Replacements in a minibinder against a ferredoxin-type protein

The target was a 2Fe-2S ferredoxin-type domain-containing protein.

Target sequence: MPTITAQGRTIDCESGANLRQVLLKNGIDLYNGGSTVINCRGIGTCGTCSVEIEGDVSEMDWREKARLSLPPHNPEKSRRLACQVRVLGDIRVTKHGGFWGQEDTVQWKPET

Starting binder sequence: SDEMIVIIITSLIHAAAAGDKETARELIKVLEKFGDEEEQVDIGLDILKSMDEEIAKKAVKMLKEIAEEGGISPKMAKVVLKIYEKYENS

Folding the sequences together gives this model.
């Protein structure tokens, strides 16, 4: 079973599980501030569920790439939209600061 | 394409609802490159009608403010105001 390390927790999930759903089910603070309420609820068009991921996940499609190339995101920063990610192996997740998770600052790390 | 317009407008509406005028202005500039006025207005209205009413109301209020304050082209100010007016009358 793949393991997710996020915000100081280790979570087991099935291979192919939707990352947004697993994180929310397990009480992980995926959204920052007002985006907890103001989000597209996993459709993948708003960009607020962004995280940084190390490990084995599904590849990006063009729609996710497009959203992550639009303001306020920077395509050079290798973010993923958690609602568009299937977990394929062990991963470590970092949430960044800002309403969208767009900042270089860190909100939480895999271990904290 | 319509898919790019949807992505840009959804992002714009969320930025406006969050009160992030700078991000909203940048997304309006990007939107200007995609579709014509009719497509932009029609898709914008459809997205606003499909979302939570309280969030949509925050977004349109902020979009109206942006169009009135400036920092976007006159062409896009017209589009934004049309979206606002049609939403208010629907």

All structures and binding effects here were predicted by computation, and none is an experimental finding.

1. V30L replaced a valine in the binder's second helix that only grazed target Leu70 and Pro71. It produced weaker predicted binding than the starting design, which remained the reference. Leu30 rested against target Pro71, but binder Met4 lost its contact with target Trp62. The longer side chain may have nudged the binder out of position.

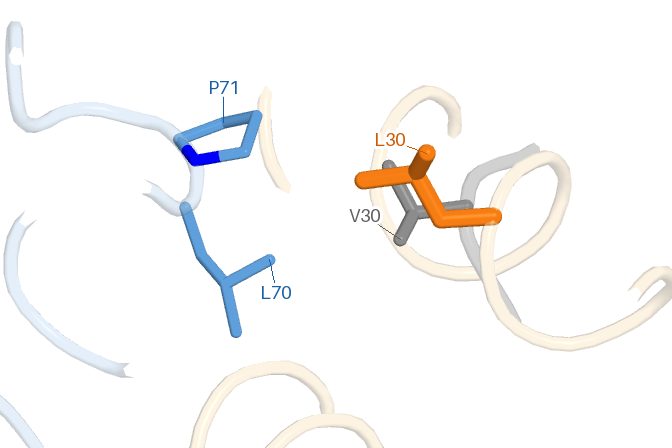
V30L beside target Leu70 and Pro71, with the old side chain gray, the new one orange and target residues blue. These views use one predicted model apiece and draw its polar contacts as dashes; a bond that most other predictions lack is treated as absent in the text.

2. E22R in the second helix was combined with L45I and S50D in the third, all at positions without lasting target contact. Together they favored binding in the model, and this mutant became the reference. The new residues made no lasting contact either, so the contacts did not explain the gain.

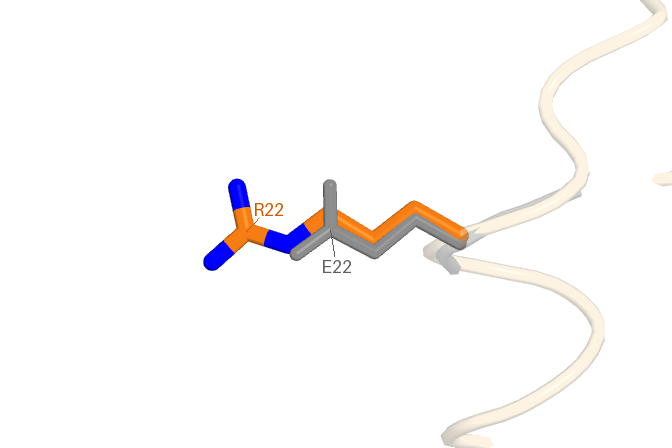
E22R, with no target residue near enough to be drawn.

3. T10L and S11Y changed the first helix, where Thr10 lay against target Thr45 and Cys46, and Ser11 hydrogen-bonded to target Arg67 and the Thr45 backbone. Introducing them brought a steep decline in predicted binding. The mutant could not be placed reliably on the target. Two bulky side chains probably did not fit where small hydroxyl-bearing ones had sat, though their effects were not separated.

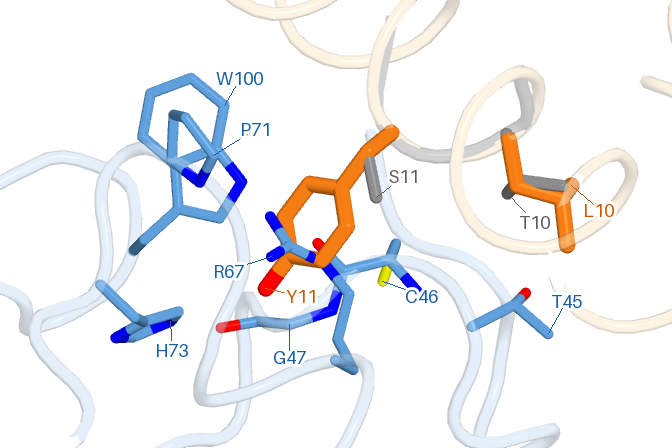
T10L and S11Y laid onto the reference pose, near target Thr45, Cys46, Arg67 and Trp100.

4. A17E and E26Y replaced binder residues touching target Ile38 and Pro71, respectively. With them, the modelled complex seemed far more loosely bound. No dependable binding arrangement emerged. A carboxylate beside the nonpolar Ile38 may have been costly, as may a large ring beside Pro71.

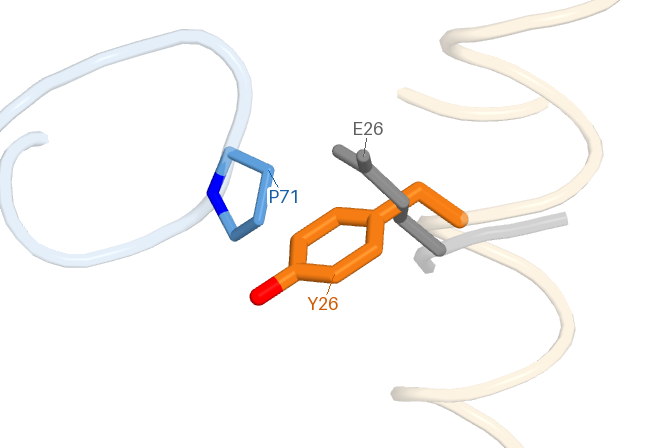
E26Y next to target Pro71.

5. H14M, A18E and D20S were made together. Binder His14 had touched target Ile38, Asn39 and Cys46, while Ala18 met target Phe99 and the loop residue Asp20 met target Trp100. The computed verdict was unfavorable. Met14 and Glu18 kept the same partners, but Ser20 hardly reached Trp100, and binder Thr10 and Ile55 lost target Cys46 and Val37, respectively. A charge beside an aromatic ring or a looser overall fit could have been responsible.

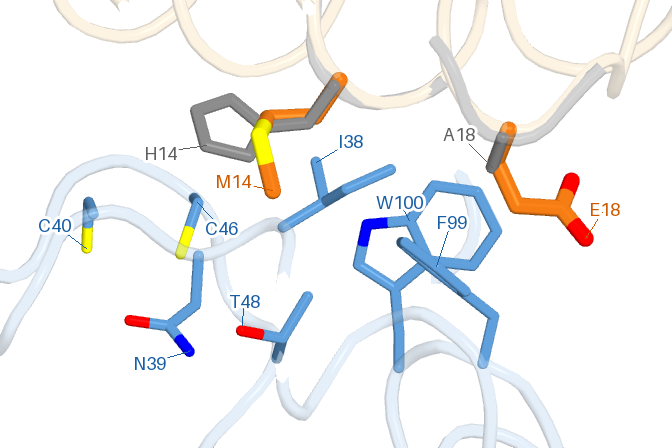
H14M and A18E among target Ile38, Asn39, Cys46 and Phe99.

6. A18L, E26L and L27V altered the binder's alanine at target Phe99 and two of its residues at target Pro71. They produced much weaker predicted binding. The binder's position became uncertain, leaving no contacts to interpret. Leu18 may have been too large, or the second helix may have fitted the proline less well.

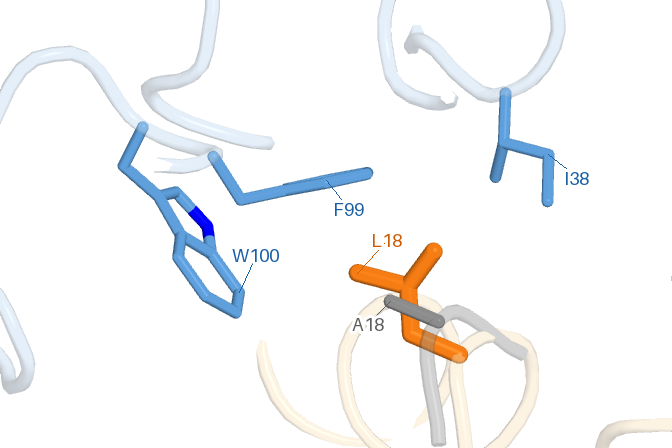
A18L with target Ile38, Phe99 and Trp100.

7. A18I, T23W and E26M came next. Binder Ala18 had touched target Phe99, Thr23 had nestled against target Pro71, Pro72 and Trp100, and Glu26 had met Pro71. The set strongly disfavored binding in the model. No trustworthy complex was obtained. Crowding was a plausible cause, since positions 18 and 23 both grew where small residues already reached the target.

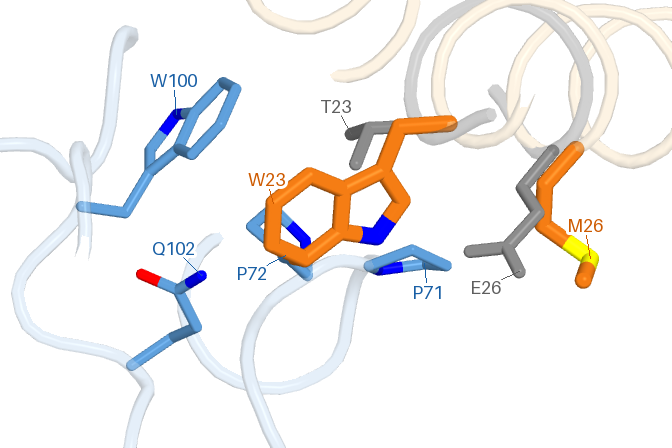
T23W and E26M near target Pro71, Pro72, Trp100 and Gln102.

8. T10H, H14E and R22E changed binder Thr10, which touched target Thr45 and Cys46, binder His14, which touched target Ile38, Asn39 and Cys46, and binder Arg22, which had no regular partner. Introducing them gave a large drop in predicted binding. His10 hydrogen-bonded to Thr45 but left Cys46, Glu14 kept the old neighbors, and Glu22 stayed out of contact. Binder Ile55 lost target Val37. Partly burying a negative charge at 14, or adding bulk at 10, may have outweighed the new bond.

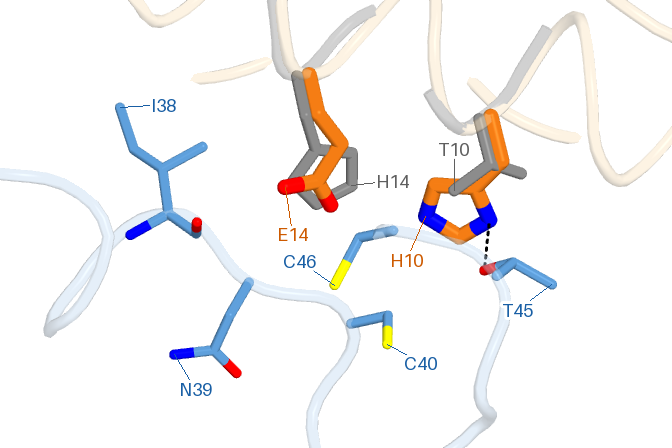
T10H and H14E against target Ile38, Asn39, Cys40, Thr45 and Cys46.

9. D20F and E26Y put aromatic rings in place of acidic binder residues lying against target Trp100 and Pro71, respectively. With them, the predicted complex seemed more loosely bound. Phe20 reached target Phe99 as well as Trp100, and Tyr26 stayed on Pro71, but binder Thr10 and Ile55 parted from target Cys46 and Val37. The added aromatic packing apparently came at the expense of the fit elsewhere.

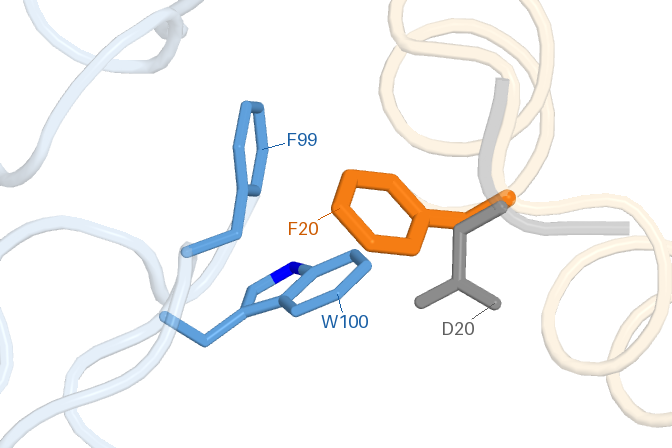
D20F beside target Phe99 and Trp100.

10. I7Y, H14A and L27I spanned the first two helices. Binder Ile7 had leaned on target Arg67, His14 on target Ile38, Asn39 and Cys46, and Leu27 on target Pro71. The predicted effect was strongly unfavorable. The mutant had no well-defined placement. Removing the histidine ring may have left a gap, and Tyr7 may have lacked room, but no replacement was isolated.

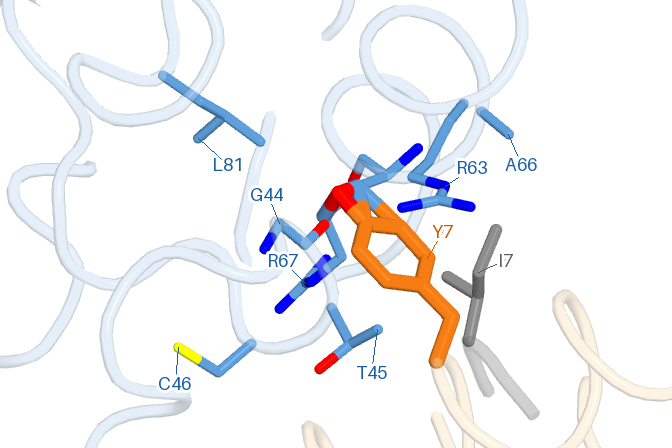
I7Y near target Thr45, Arg63, Ala66 and Arg67.

11. T10H and H14E were repeated with Arg22 retained, again replacing the binder's threonine at target Thr45 and Cys46 and its histidine at target Ile38, Asn39 and Cys46. The pair produced much weaker computed binding. His10 again bonded to Thr45 and lost Cys46, and Glu14 now lacked the Asn39 contact. The decline in mutant 8 therefore had not required R22E, although the shares of the other two replacements stayed unresolved.

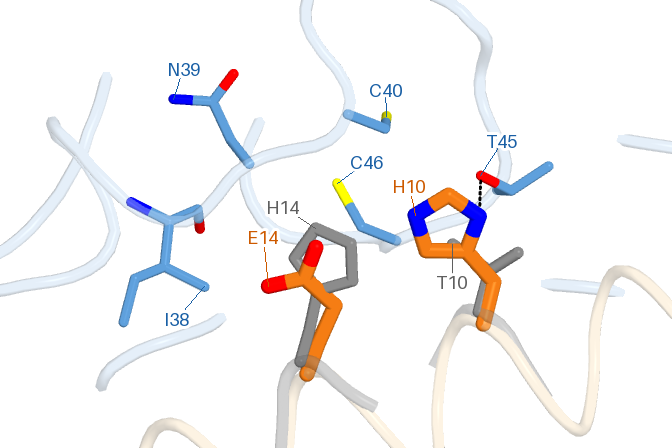
T10H and H14E with target Ile38, Asn39, Cys40, Thr45 and Cys46.

12. E26R reversed the charge of a binder residue resting on target Pro71. It had an essentially neutral influence on predicted binding, and the reference was kept. Arg26 rested on the same proline, suggesting that the contact relied on the side chain's carbon stem more than on its charged tip.

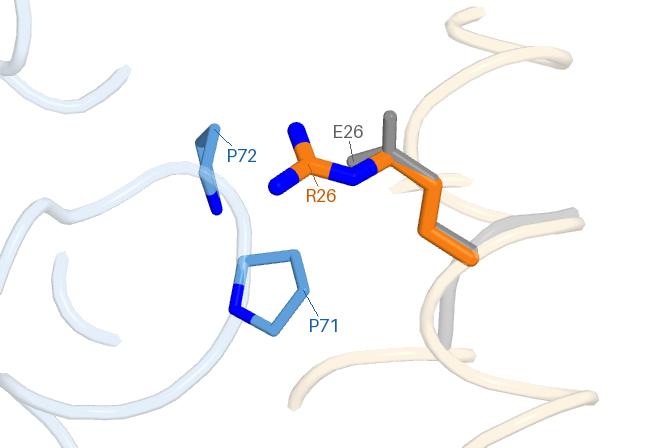
E26R beside target Pro71 and Pro72.

13. T10S removed a methyl group from the binder residue lying against target Thr45 and Cys46. Introducing it gave a large improvement in predicted binding, and the mutant became the reference. Ser10 no longer touched Cys46 but stayed against Thr45 and hydrogen-bonded to it, while binder His14 gained a hydrogen bond to the backbone of target Cys40. The smaller residue probably let the helix settle better against this target loop. His10 had also bonded to Thr45, so that bond by itself did not guarantee a gain.

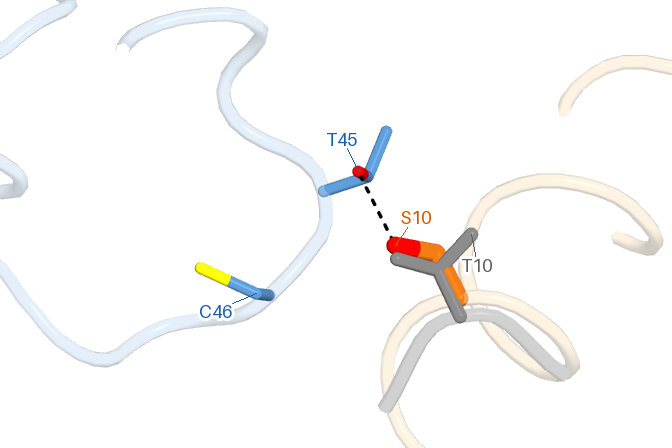
T10S with target Thr45 and Cys46.

14. D42N removed a charge from the binder's third helix, at a position with no persistent target contact. With it, the modelled complex seemed about as tightly bound, and the replacement was not kept. Asn42 also stayed clear of the target, which likely explained the indifference.

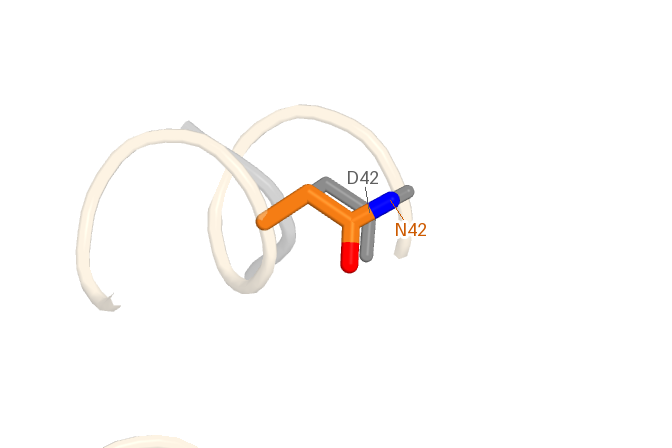
D42N, with no target residue close enough to show.

15. H14R and A15V changed neighbors in the first helix. His14 had been surrounded by target Ile38, Asn39, Cys40 and Cys46 and bonded to the Cys40 backbone, while Ala15 touched target Trp100. The computed call was strongly unfavorable. No reliable pose was found. Arginine perhaps could not reproduce the compact ring's fit and hydrogen bond, and valine may have crowded the tryptophan.

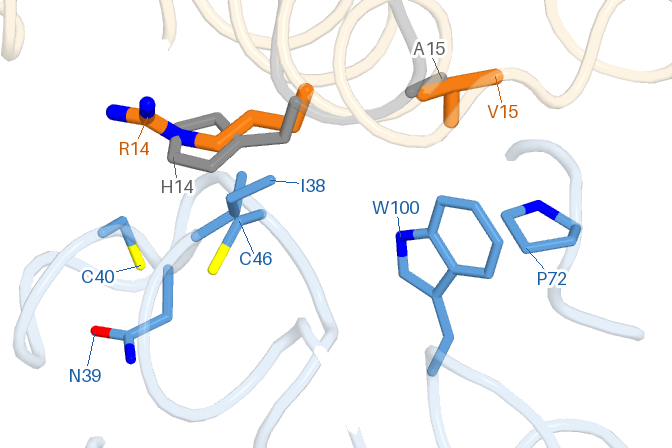
H14R and A15V among target Ile38, Asn39, Cys40, Cys46 and Trp100.

16. A18G and E26R replaced binder residues touching target Phe99 and Pro71, respectively. The pair favored predicted binding, and both were carried into the new reference. Gly18 only brushed target Ile38 and Phe99, Arg26 stayed on Pro71, and binder Asp20 exchanged its packing against target Trp100 for a hydrogen bond. Because E26R alone had been neutral in an earlier reference, A18G was the likelier contributor, perhaps by giving the adjoining binder loop room to form that bond.

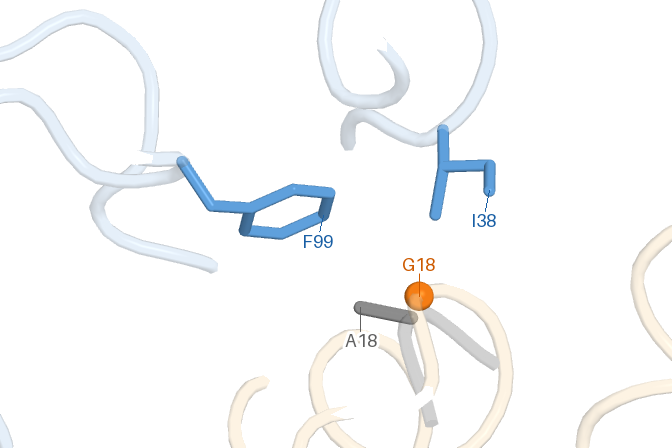
A18G near target Ile38 and Phe99.

17. D20V and R26Y replaced the binder's aspartate bonded to target Trp100 and its arginine on target Pro71. They produced far weaker predicted binding. Val20 touched Trp100 without the hydrogen bond, and Tyr26 met Pro71. Binder Ile55 gained target Val37, but binder Met4 lost target Leu70 and binder Thr23 lost target Pro71 and Pro72. Both the missing bond and a shift of the second helix could have contributed.

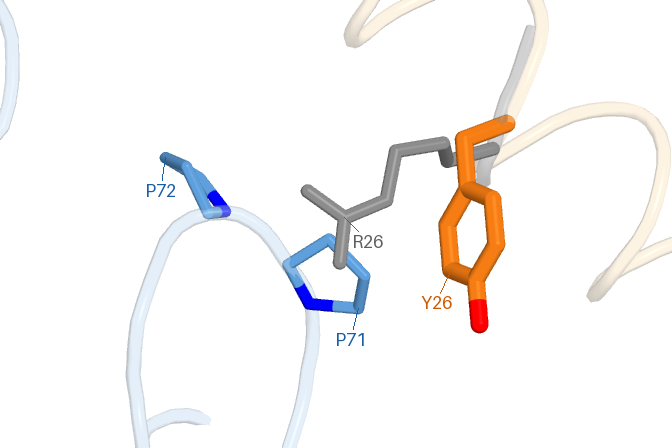
R26Y beside target Pro71 and Pro72.

18. V30T placed a hydroxyl on the binder residue that skimmed target Leu70 and Pro71. Its influence on modelled binding was about neutral, and the reference stood. Thr30 made only faint contact with Leu70. Taken with mutant 1, this suggested that the position tolerated polarity better than extra length.

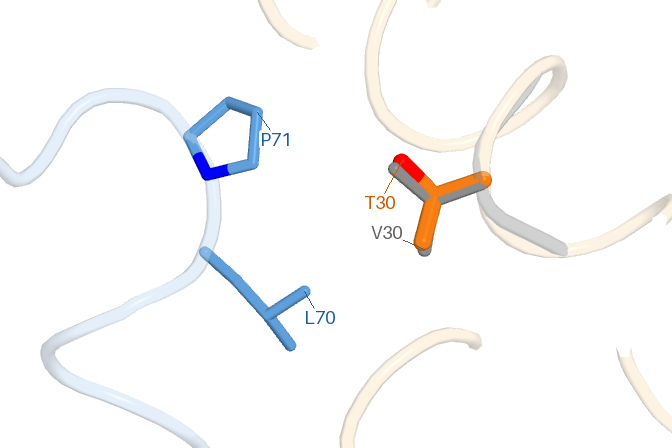
V30T near target Leu70 and Pro71.

19. M4L, I7H and D20L were combined. Binder Met4 had lain against target Ala66 and Leu70, Ile7 against target Arg63 and Arg67, and Asp20 had hydrogen-bonded to target Trp100. Introducing them brought a sharp decline in predicted binding. The binder could not be positioned with confidence. Poorer packing along the target helix and the removal of the aspartate's hydrogen bond were both possible causes.

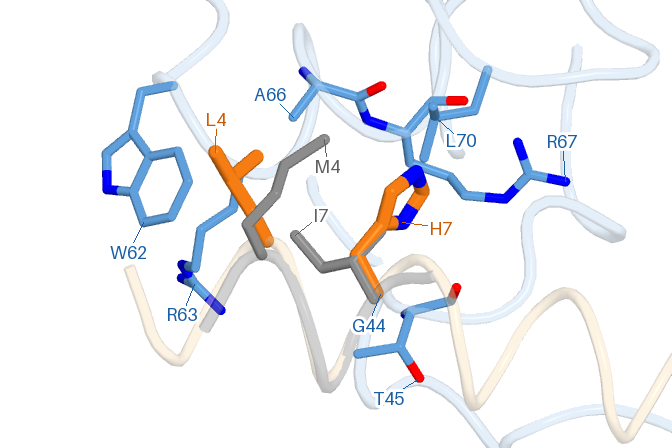
M4L and I7H laid onto the reference pose, near target Trp62, Arg63, Ala66, Arg67 and Leu70.

The best design was mutant 16, carrying T10S, A18G, E22R, E26R, L45I and S50D. Its interface was confidently modelled, and its predicted binding was far better than that of the starting design.

Final binder sequence: SDEMIVIIISSLIHAAAGGDKRTARRLIKVLEKFGDEEEQVDIGIDILKDMDEEIAKKAVKMLKEIAEEGGISPKMAKVVLKIYEKYENS

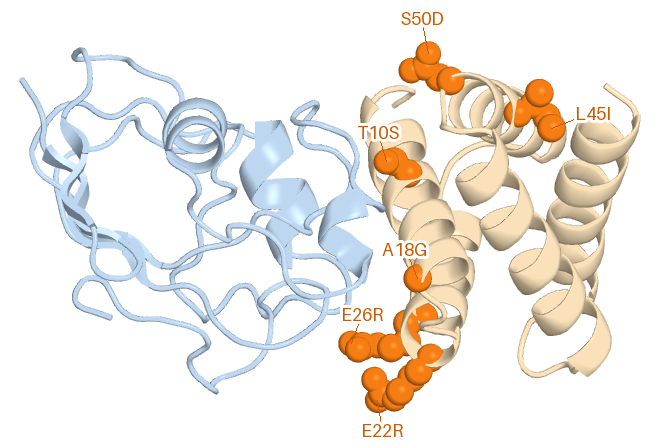
The whole final complex, with the target pale blue, the binder pale orange and side chains that differ from the start as orange spheres.

The predictions favored a first helix fitted closely to the target's loops through compact polar residues: Ser10 bonded to target Thr45, Ser11 to target Arg67 and the Thr45 backbone, and His14 to the target Cys40 backbone. They also favored very small residues, binder Ala15, Ala17 and Gly18, facing target Ile38, Phe99 and Trp100, with binder Asp20 hydrogen-bonded to Trp100. Nonpolar binder Met4 and Ile7 covered the target helix around Ala66 and Arg67, and binder Ile55 met target Ile38. Binder Thr23, Arg26 and Leu27 held target Pro71, with either charge tolerated at 26.

The predictions argued against extra bulk at binder positions 10, 11, 18, 23 and 30, against tyrosine at 26, and against replacing His14 or Asp20. Most of these warnings came from combined replacements and were correspondingly less certain. The clearest single result was the predicted gain from trimming binder Thr10 to serine, which kept a hydroxyl for the target loop while taking up less room.